# Mutating a minibinder against Peptidase P60

The target is Peptidase P60 from Hyphomicrobiales.

Target sequence: MVRPSSDEVFRAAIVAEARGWIGTPYRHQASLKGIGADCIGLVRGVWRAFHGEDPEPLPAYSGDWAETTGEETLLDAAHRHFTAVPVAAMRPGDVLVFRWRPSLPAKHCGFLVEPERLLHAYQSAGVVAEGWLAPQWRARIAGVFCLPGRA

Starting binder: NKLLEAYLNYGEAVNARLAKLREEREKAGPGSPEAKRIQKEIDEILGELAETAKKVFKILDSQ

The predicted pose of the binder on its target:
């Protein structure tokens, strides 16, 4: 019998927690399992499940937040709180951050839950959903981030 | 609200069923015919949940 490492156990726990959000309706700035989440809200909610609190206080933001300023707000926050890993090394449990165009800041994120499956709160889907990590999404990965365990 | 409570209970039940199906898929072995059948069932259940959620939250958002 192959015994999982502590890293594999933690990653499985991350995936299980994130999957508990499936069916949560999309709500801008929300982070409440079953009630509402946007893409950042899903990641914040999973973070809270393991760390007990949000990674940092978040000010209110508009739907066009990063694009209006041109700042890499999402990527910068990811670098402050997560460990960046190479895209080729992504594994289930990692947070994927997406940029729609090279000239725009990264604005979307979700969890890799299986080697080719993405779980995310996406506005057009209306809910937190899991599906194929399609080539158009894979091509737009701007960063991959490992959620840290408690120190 | 009774509708929201019912939906949350349904969502929990669906997620529990999905977790069990994923366990059975792993036992069947990657790429096996049984694993493929189970994956199709998983994807169908995910689709049904998303459709149900859209209907429920259309109602709740209209209140």
């Amino acid at each position: 019998m192959v015994r999982p490492s502590s890293d594999e156990v933690f990653r499985a726990a991350i995936v299980a927690e994130a999957r508990g959000w499936i069916g949560t309706p999309y709500r801008h700035q929300a982070s409440l399992k079953g009630i509402g989440a946007d893409c950042i809200g899903l990641v914040r909610g999973v973070w809270r499940a393991f760390h007990g609190e949000d990674p940092e206080p978040l000010p209110a933001y508009s739907g066009d937040w990063a694009e209006t300023t041109g700042e890499e707000t999402l990527l910068d926050a990811a670098h402050r709180h997560f460990t960046a890993v190479p895209v080729a090394a992504m594994r289930p449990g990692d947070v994927l951050v997406f940029r729609w165009r090279p000239s725009l800041p990264a604005k979307h994120c979700g969890f890799l839950v299986e080697p080719e499956r993405l779980l995310h709160a996406y506005q057009s889907a209306g809910v937190v959903a899991e599906g194929w990590l399609a080539p158009q999404w894979r091509a737009r990965i701007a960063g991959v981030f490992c959620l840290p365990g408690r120190a | 609200n009774k509708l929201l409570e019912a939906y949350l209970n349904y969502g929990e039940a669906v997620n529990a069923r999905l977790a069990k199906l994923r366990e059975e898929r792993e036992k069947a072995g990657p790429g096996s015919p049984e694993a493929k059948r189970i994956q199709k069932e998983i994807d169908e259940i995910l689709g049904e949940l998303a459709e149900t959620a859209k209907k429920v939250f259309k109602i709740l958002d209209s209140q």

All structures and changes in binding described here come from computation, not experiment.

## Round 1: R22M/D43F/L49Y

Each round mutates the template, the highest-ranked design at that point, beginning with the starting binder. Binder R22 forms a salt bridge with target E130 and lies against target R19, despite their shared charge. On the second helix, binder D43 pairs with target R117, and L49 rests on target I22 and G23.

The variant ranks far worse, with no reliable binding mode. Removing the charges needed for those salt bridges is a plausible cause, although the bulkier tyrosine may contribute.

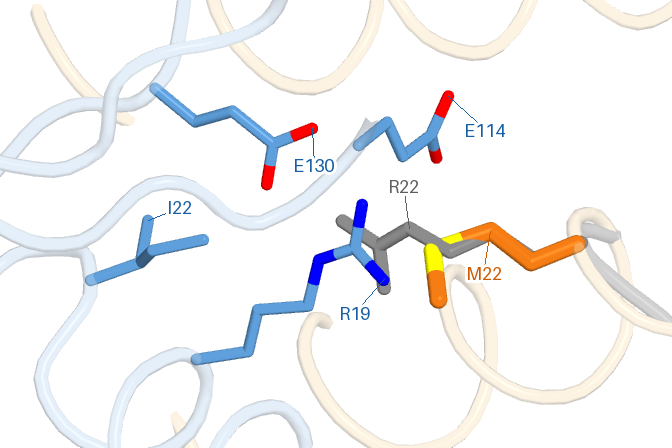
R22M, overlaid on the template's pose near target R19, I22, E114 and E130, with the old side chain gray, the new one orange and target residues blue. The close-ups each come from a single predicted structure, whose polar contacts are dashed; some don't hold up in repeat predictions, and the text doesn't count them.

## Round 2: N15E/R22Q/D61E

Binder N15 grazes target R19, G20 and I22, while binder R22 and D61 form salt bridges with target E130 and R27, respectively.

Predicted affinity decreases sharply, and the binder cannot be placed with confidence. Glutamine lacks the charge to pair with E130, but its effect cannot be separated from those of the new glutamates.

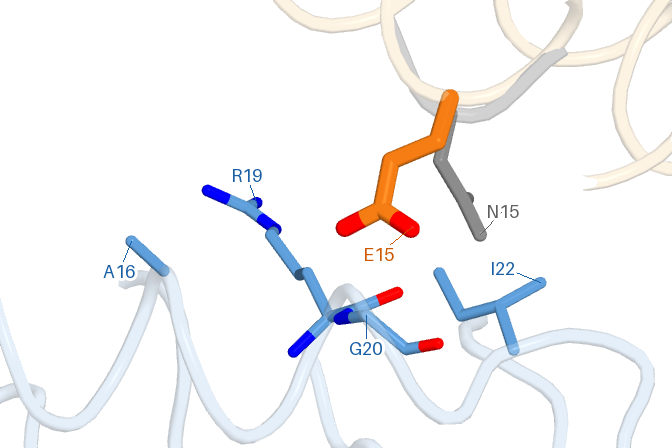
N15E, overlaid on the template's pose near target A16, R19, G20 and I22.

## Round 3: T52I

Binder T52, on the second helix, makes no consistent contact with the target.

The predicted effect is strongly negative, leaving the complex uncertain. The contacts offer no explanation.

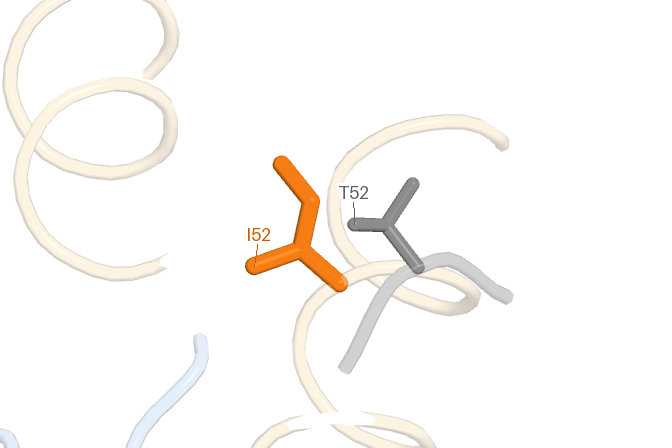
T52I, overlaid on the template's pose, with no target residue close enough to show.

## Round 4: L46Q/A50I/A53E

These binder positions occupy successive turns of the second helix. L46 lies against target I22 and E130, A50 brushes target V127, and A53 lightly contacts target G23 and V127.

This combination ranks much worse and yields no dependable complex. Polar groups and extra bulk may suit this largely nonpolar patch poorly, though no single mutation can be blamed.

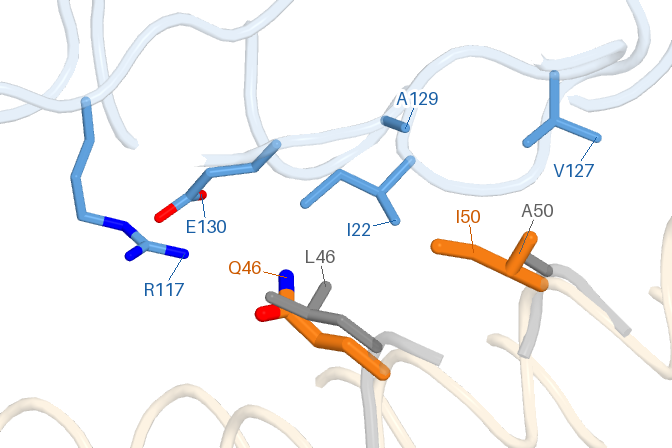
L46Q and A50I, overlaid on the template's pose near target I22, R117, V127, A129 and E130.

## Round 5: L49A/K54R/F57L

Binder L49 covers target I22 and G23, K54 just reaches target A125, and F57 sits against target P25.

Predicted affinity decreases greatly, and the binding mode is unresolved. Shrinking both L49 and F57 may remove too much hydrophobic surface; the role of K54R is unknown.

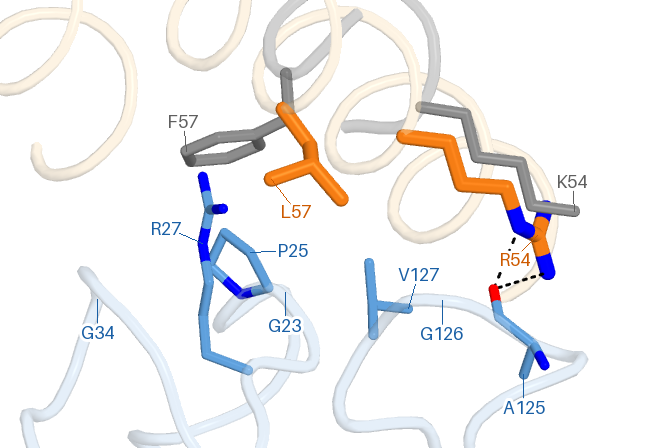
F57L and K54R, with target G23, P25, R27, G34, A125, G126 and V127.

## Round 6: A50L

Binder A50 makes only a glancing contact with target V127.

The predicted effect is roughly neutral, so the template stays. The leucine reaches target A125, while binder L4 loses its contact with target I35. There appears to be room for a larger side chain, but the gain may be offset by the loss.

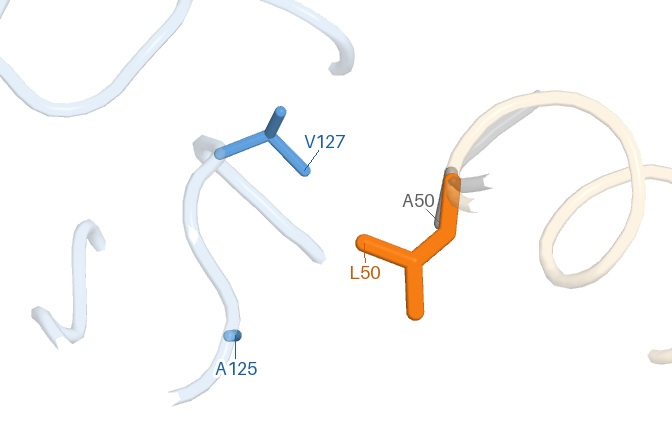
A50L, with target A125 and V127.

## Round 7: F57L

This round isolates the replacement of binder F57, whose ring lies against target P25.

The variant ranks worse. Leucine still contacts P25 and also touches target R27. Aromatic faces often stack favorably on proline rings, so a branched aliphatic side chain is probably a poorer match.

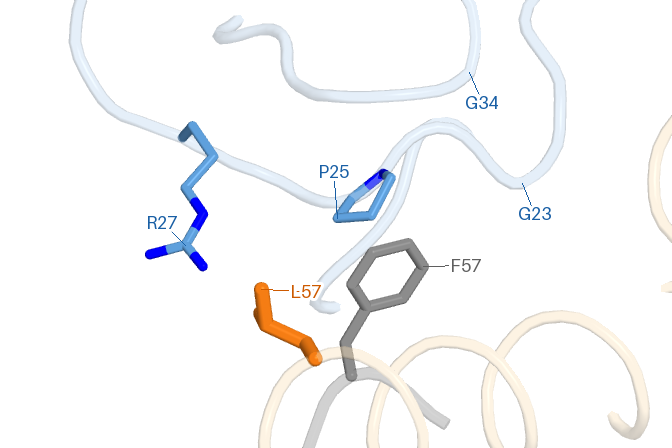
F57L, with target G23, P25, R27 and G34.

## Round 8: R25M

Binder R25, on the first helix, forms a salt bridge with target E114.

The predicted effect is large and negative, and no trustworthy pose emerges. Methionine is long and flexible but uncharged, which suggests that the ion pair matters here.

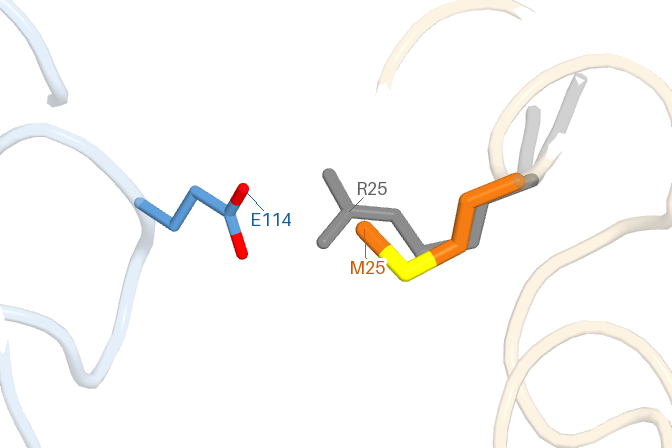
R25M, with target E114.

## Round 9: R22A/R25I/F57Y

Binder R22 and R25 pair with target E130 and E114, respectively, and binder F57 contacts target P25.

The design ranks far below the template, its placement uncertain. Losing both positive charges is a likely cause, so the round says little about tyrosine at position 57.

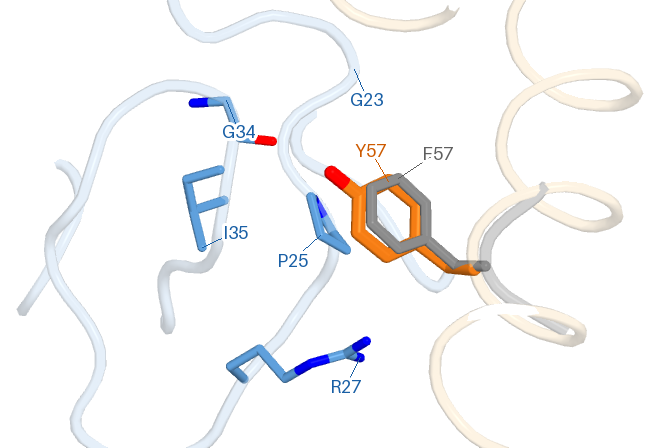
F57Y, overlaid on the template's pose near target G23, P25, R27, G34 and I35.

## Round 10: R22H

Here binder R22, which leans on target R19 and pairs with target E130, is changed alone.

Predicted affinity decreases steeply, with no well-defined complex. Histidine is shorter than arginine and mostly uncharged at neutral pH, so it probably cannot sustain the salt bridge.

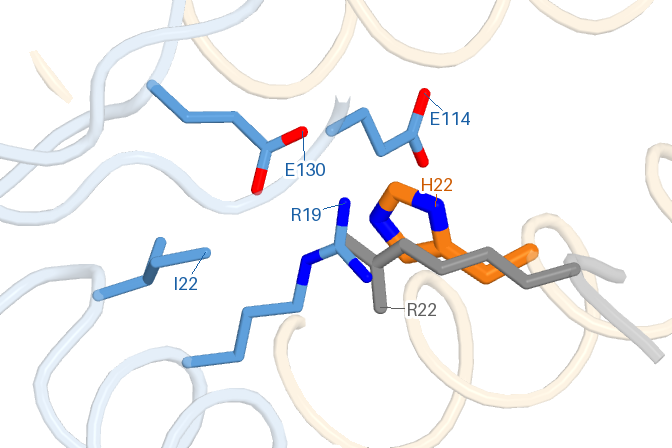
R22H, with target R19, I22, E114 and E130.

## Round 11: G11R/I42M/T52I

Binder G11 is on the first helix, and I42 and T52 are on the second. None contacts the target consistently.

The variant ranks far better and becomes the template, carrying all three mutations forward. Binder R11 hydrogen-bonds to the backbone of target G20 and I22 and lies along target I22, G23 and G34. M42 and I52 make no regular contact with the target.

Arginine suits exposed loop backbone because its long side chain can deliver hydrogen-bond donors to carbonyl oxygens. It is the likeliest source of the gain, but it is not tested alone, and replacing glycine may also steady the helix. T52I, strongly unfavorable by itself in round 3, is evidently acceptable in this combination.

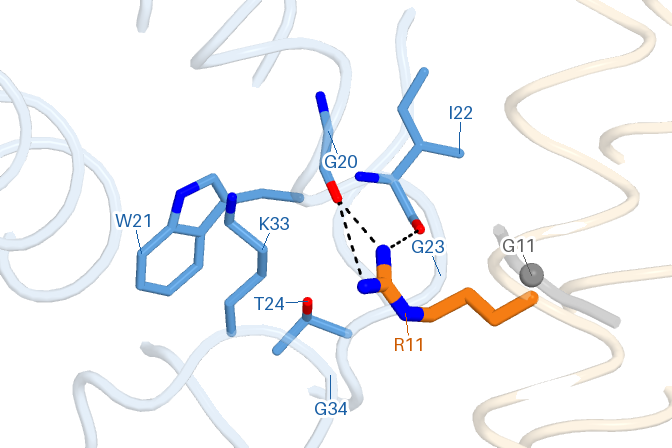
G11R, with target G20, W21, I22, G23, T24, K33 and G34.

## Round 12: K40E

Binder K40, on the second helix, has no persistent partner on the target.

Predicted affinity is essentially unchanged, and the mutation is not kept. The glutamate finds no partner either, which probably explains why reversing the charge matters so little.

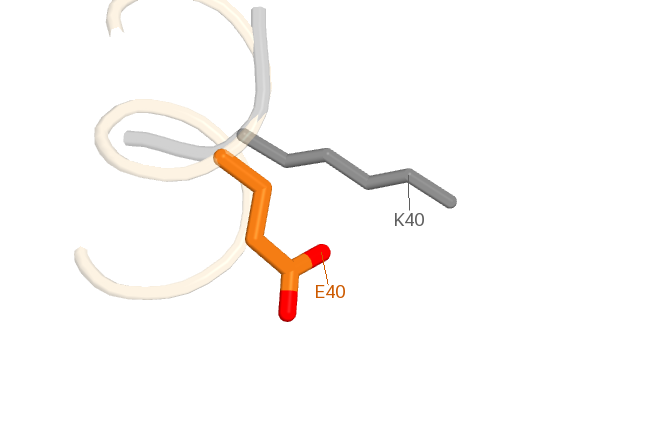
K40E, with no target residue near enough to show.

## Round 13: R22K

In the current template, binder R22 still pairs with target E130 and rests against target R19.

Lysine ranks far worse. It remains against the positively charged R19 but loses the salt bridge to E130. Charge alone therefore seems insufficient: the reach and broad guanidinium group of arginine probably let it engage E130, a reading consistent with round 10.

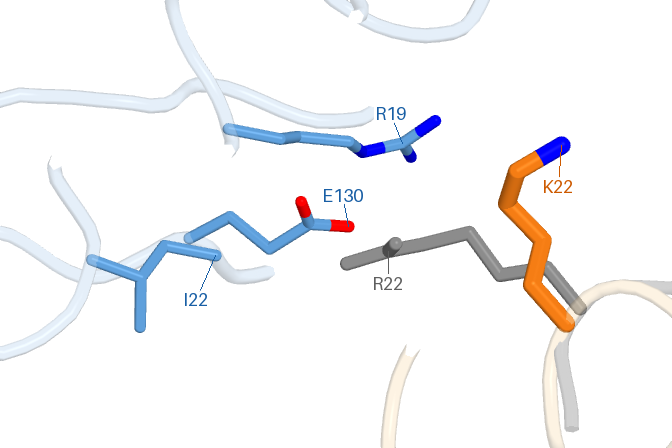
R22K, with target R19, I22 and E130.

## Round 14: R22D/R25K/F57M

Binder R22 and R25 pair with target E130 and E114, both close to target R19. Binder F57 lies on target P25.

The predicted effect is strongly negative. Binder D22 forms a salt bridge with R19, but gives up E130 and sits near the negative E114. Binder K25 keeps the E114 bridge, and M57 touches target P25 and R27. Elsewhere, binder Y7 and K54 gain contacts with target P25 and A125, respectively. These additions apparently cannot offset the losses, most plausibly the E130 bridge and the aromatic ring.

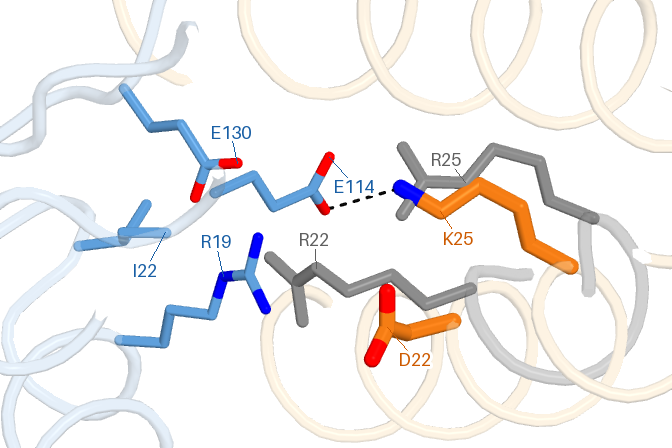
R22D and R25K, with target R19, I22, E114 and E130.

## Round 15: L46A

In the current template, binder L46 lies against target I22.

Predicted affinity increases, and L46A joins the template. The alanine has no lasting contact with the target, so the contacts do not explain the gain. A smaller side chain may let neighboring residues settle more comfortably, or alanine may simply favor the helix.

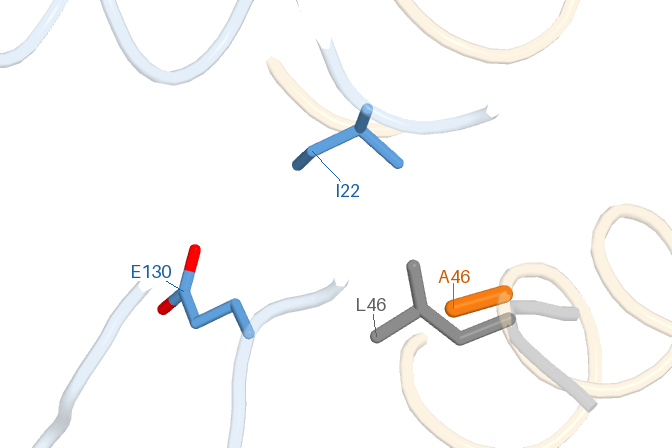
L46A, with target I22 and E130.

## Round 16: R11K/A53G/K54R

Binder R11 hydrogen-bonds to the backbone of target G20 and I22. Binder A53 skims target G23 and V127, and K54 lightly touches target A125 and G126.

The variant ranks much worse. Binder K11 keeps the bond to G20 and lies against target W21, G23 and G34, but loses the bond to I22. Binder G53 loses alanine's light contacts, while R54 bonds to the backbone of target A125 and contacts G126. The missing I22 bond and a helix loosened by glycine are both plausible causes.

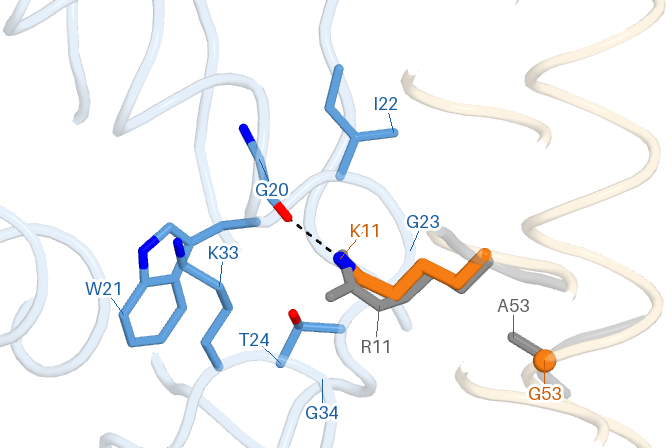
R11K and A53G, with target G20, W21, I22, G23, T24, K33 and G34.

## Round 17: A53R

Binder A53 points its methyl group toward target G23 and V127, making only light contact.

Predicted affinity decreases sharply, and the binder's position becomes uncertain. The space probably cannot accommodate a long, charged side chain, which would also fit the result with glutamate in round 4.

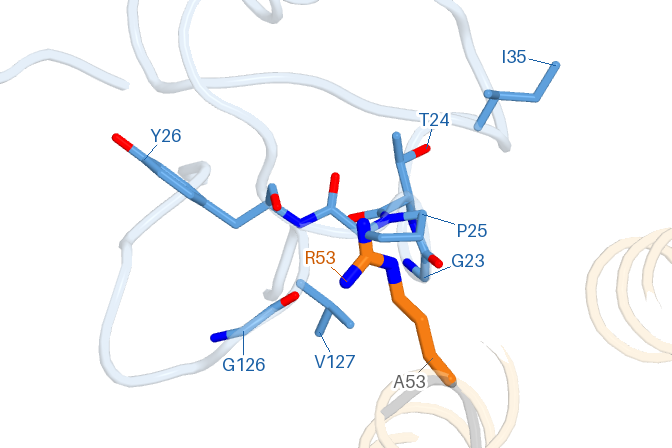
A53R, overlaid on the template's pose near target G23, T24, P25, Y26, I35, G126 and V127.

## Round 18: F57K

Binder F57 continues to present its ring to target P25.

The mutant ranks far worse, without a credible binding mode. Lysine removes the aromatic surface and may bring a positive charge near target R27, which could explain why it fares worse than leucine did in the earlier template.

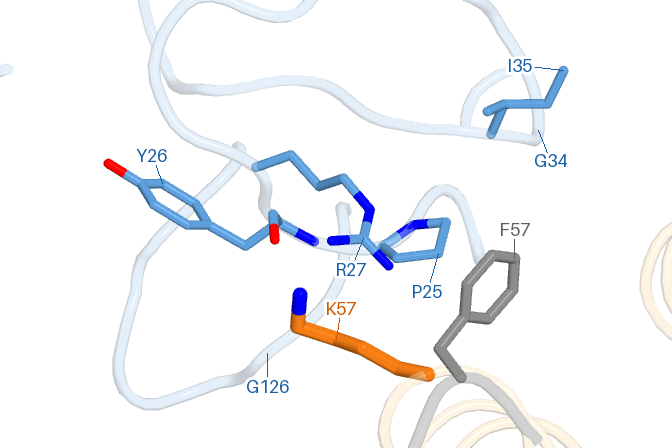
F57K, overlaid on the template's pose near target P25, Y26, R27, G34, I35 and G126.

## The final design

The best design is the round 15 template, G11R/I42M/L46A/T52I. It ranks far better than the starting binder, and its interface is predicted with confidence.

Final binder: NKLLEAYLNYREAVNARLAKLREEREKAGPGSPEAKRIQKEMDEIAGELAEIAKKVFKILDSQ

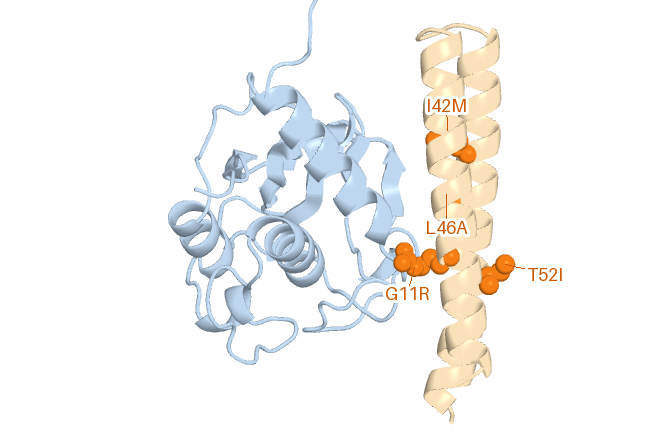
The final complex, with the target pale blue, the binder pale orange and side chains that differ from the start as orange spheres.

## What the target wants from a binder

The predictions favor a binder that grips the target's backbone around G20 to G23. Binder R11 hydrogen-bonds to G20 and I22, N15 to I22, and Y7 to G23, although none of these positions is tested alone. Nonpolar contacts surround them, with binder L8 on target G34 and binder L49 on target I22 and G23. Binder position 57 favors phenylalanine against target P25 over leucine or lysine.

Salt bridges complete the modelled interface. Binder position 22 favors arginine specifically, paired with target E130, and position 25 appears to need a positive charge for target E114. Binder D43 and D61 pair with target R117 and R27, but are changed only alongside other residues.

The predictions also favor alanine at binder positions 46 and 53, while leucine at 50 and a charge reversal at 40 make little difference. They argue against removing the positive charges that face the target's glutamates, putting lysine in place of R22, placing a large charged residue at 53, or giving up the ring at 57.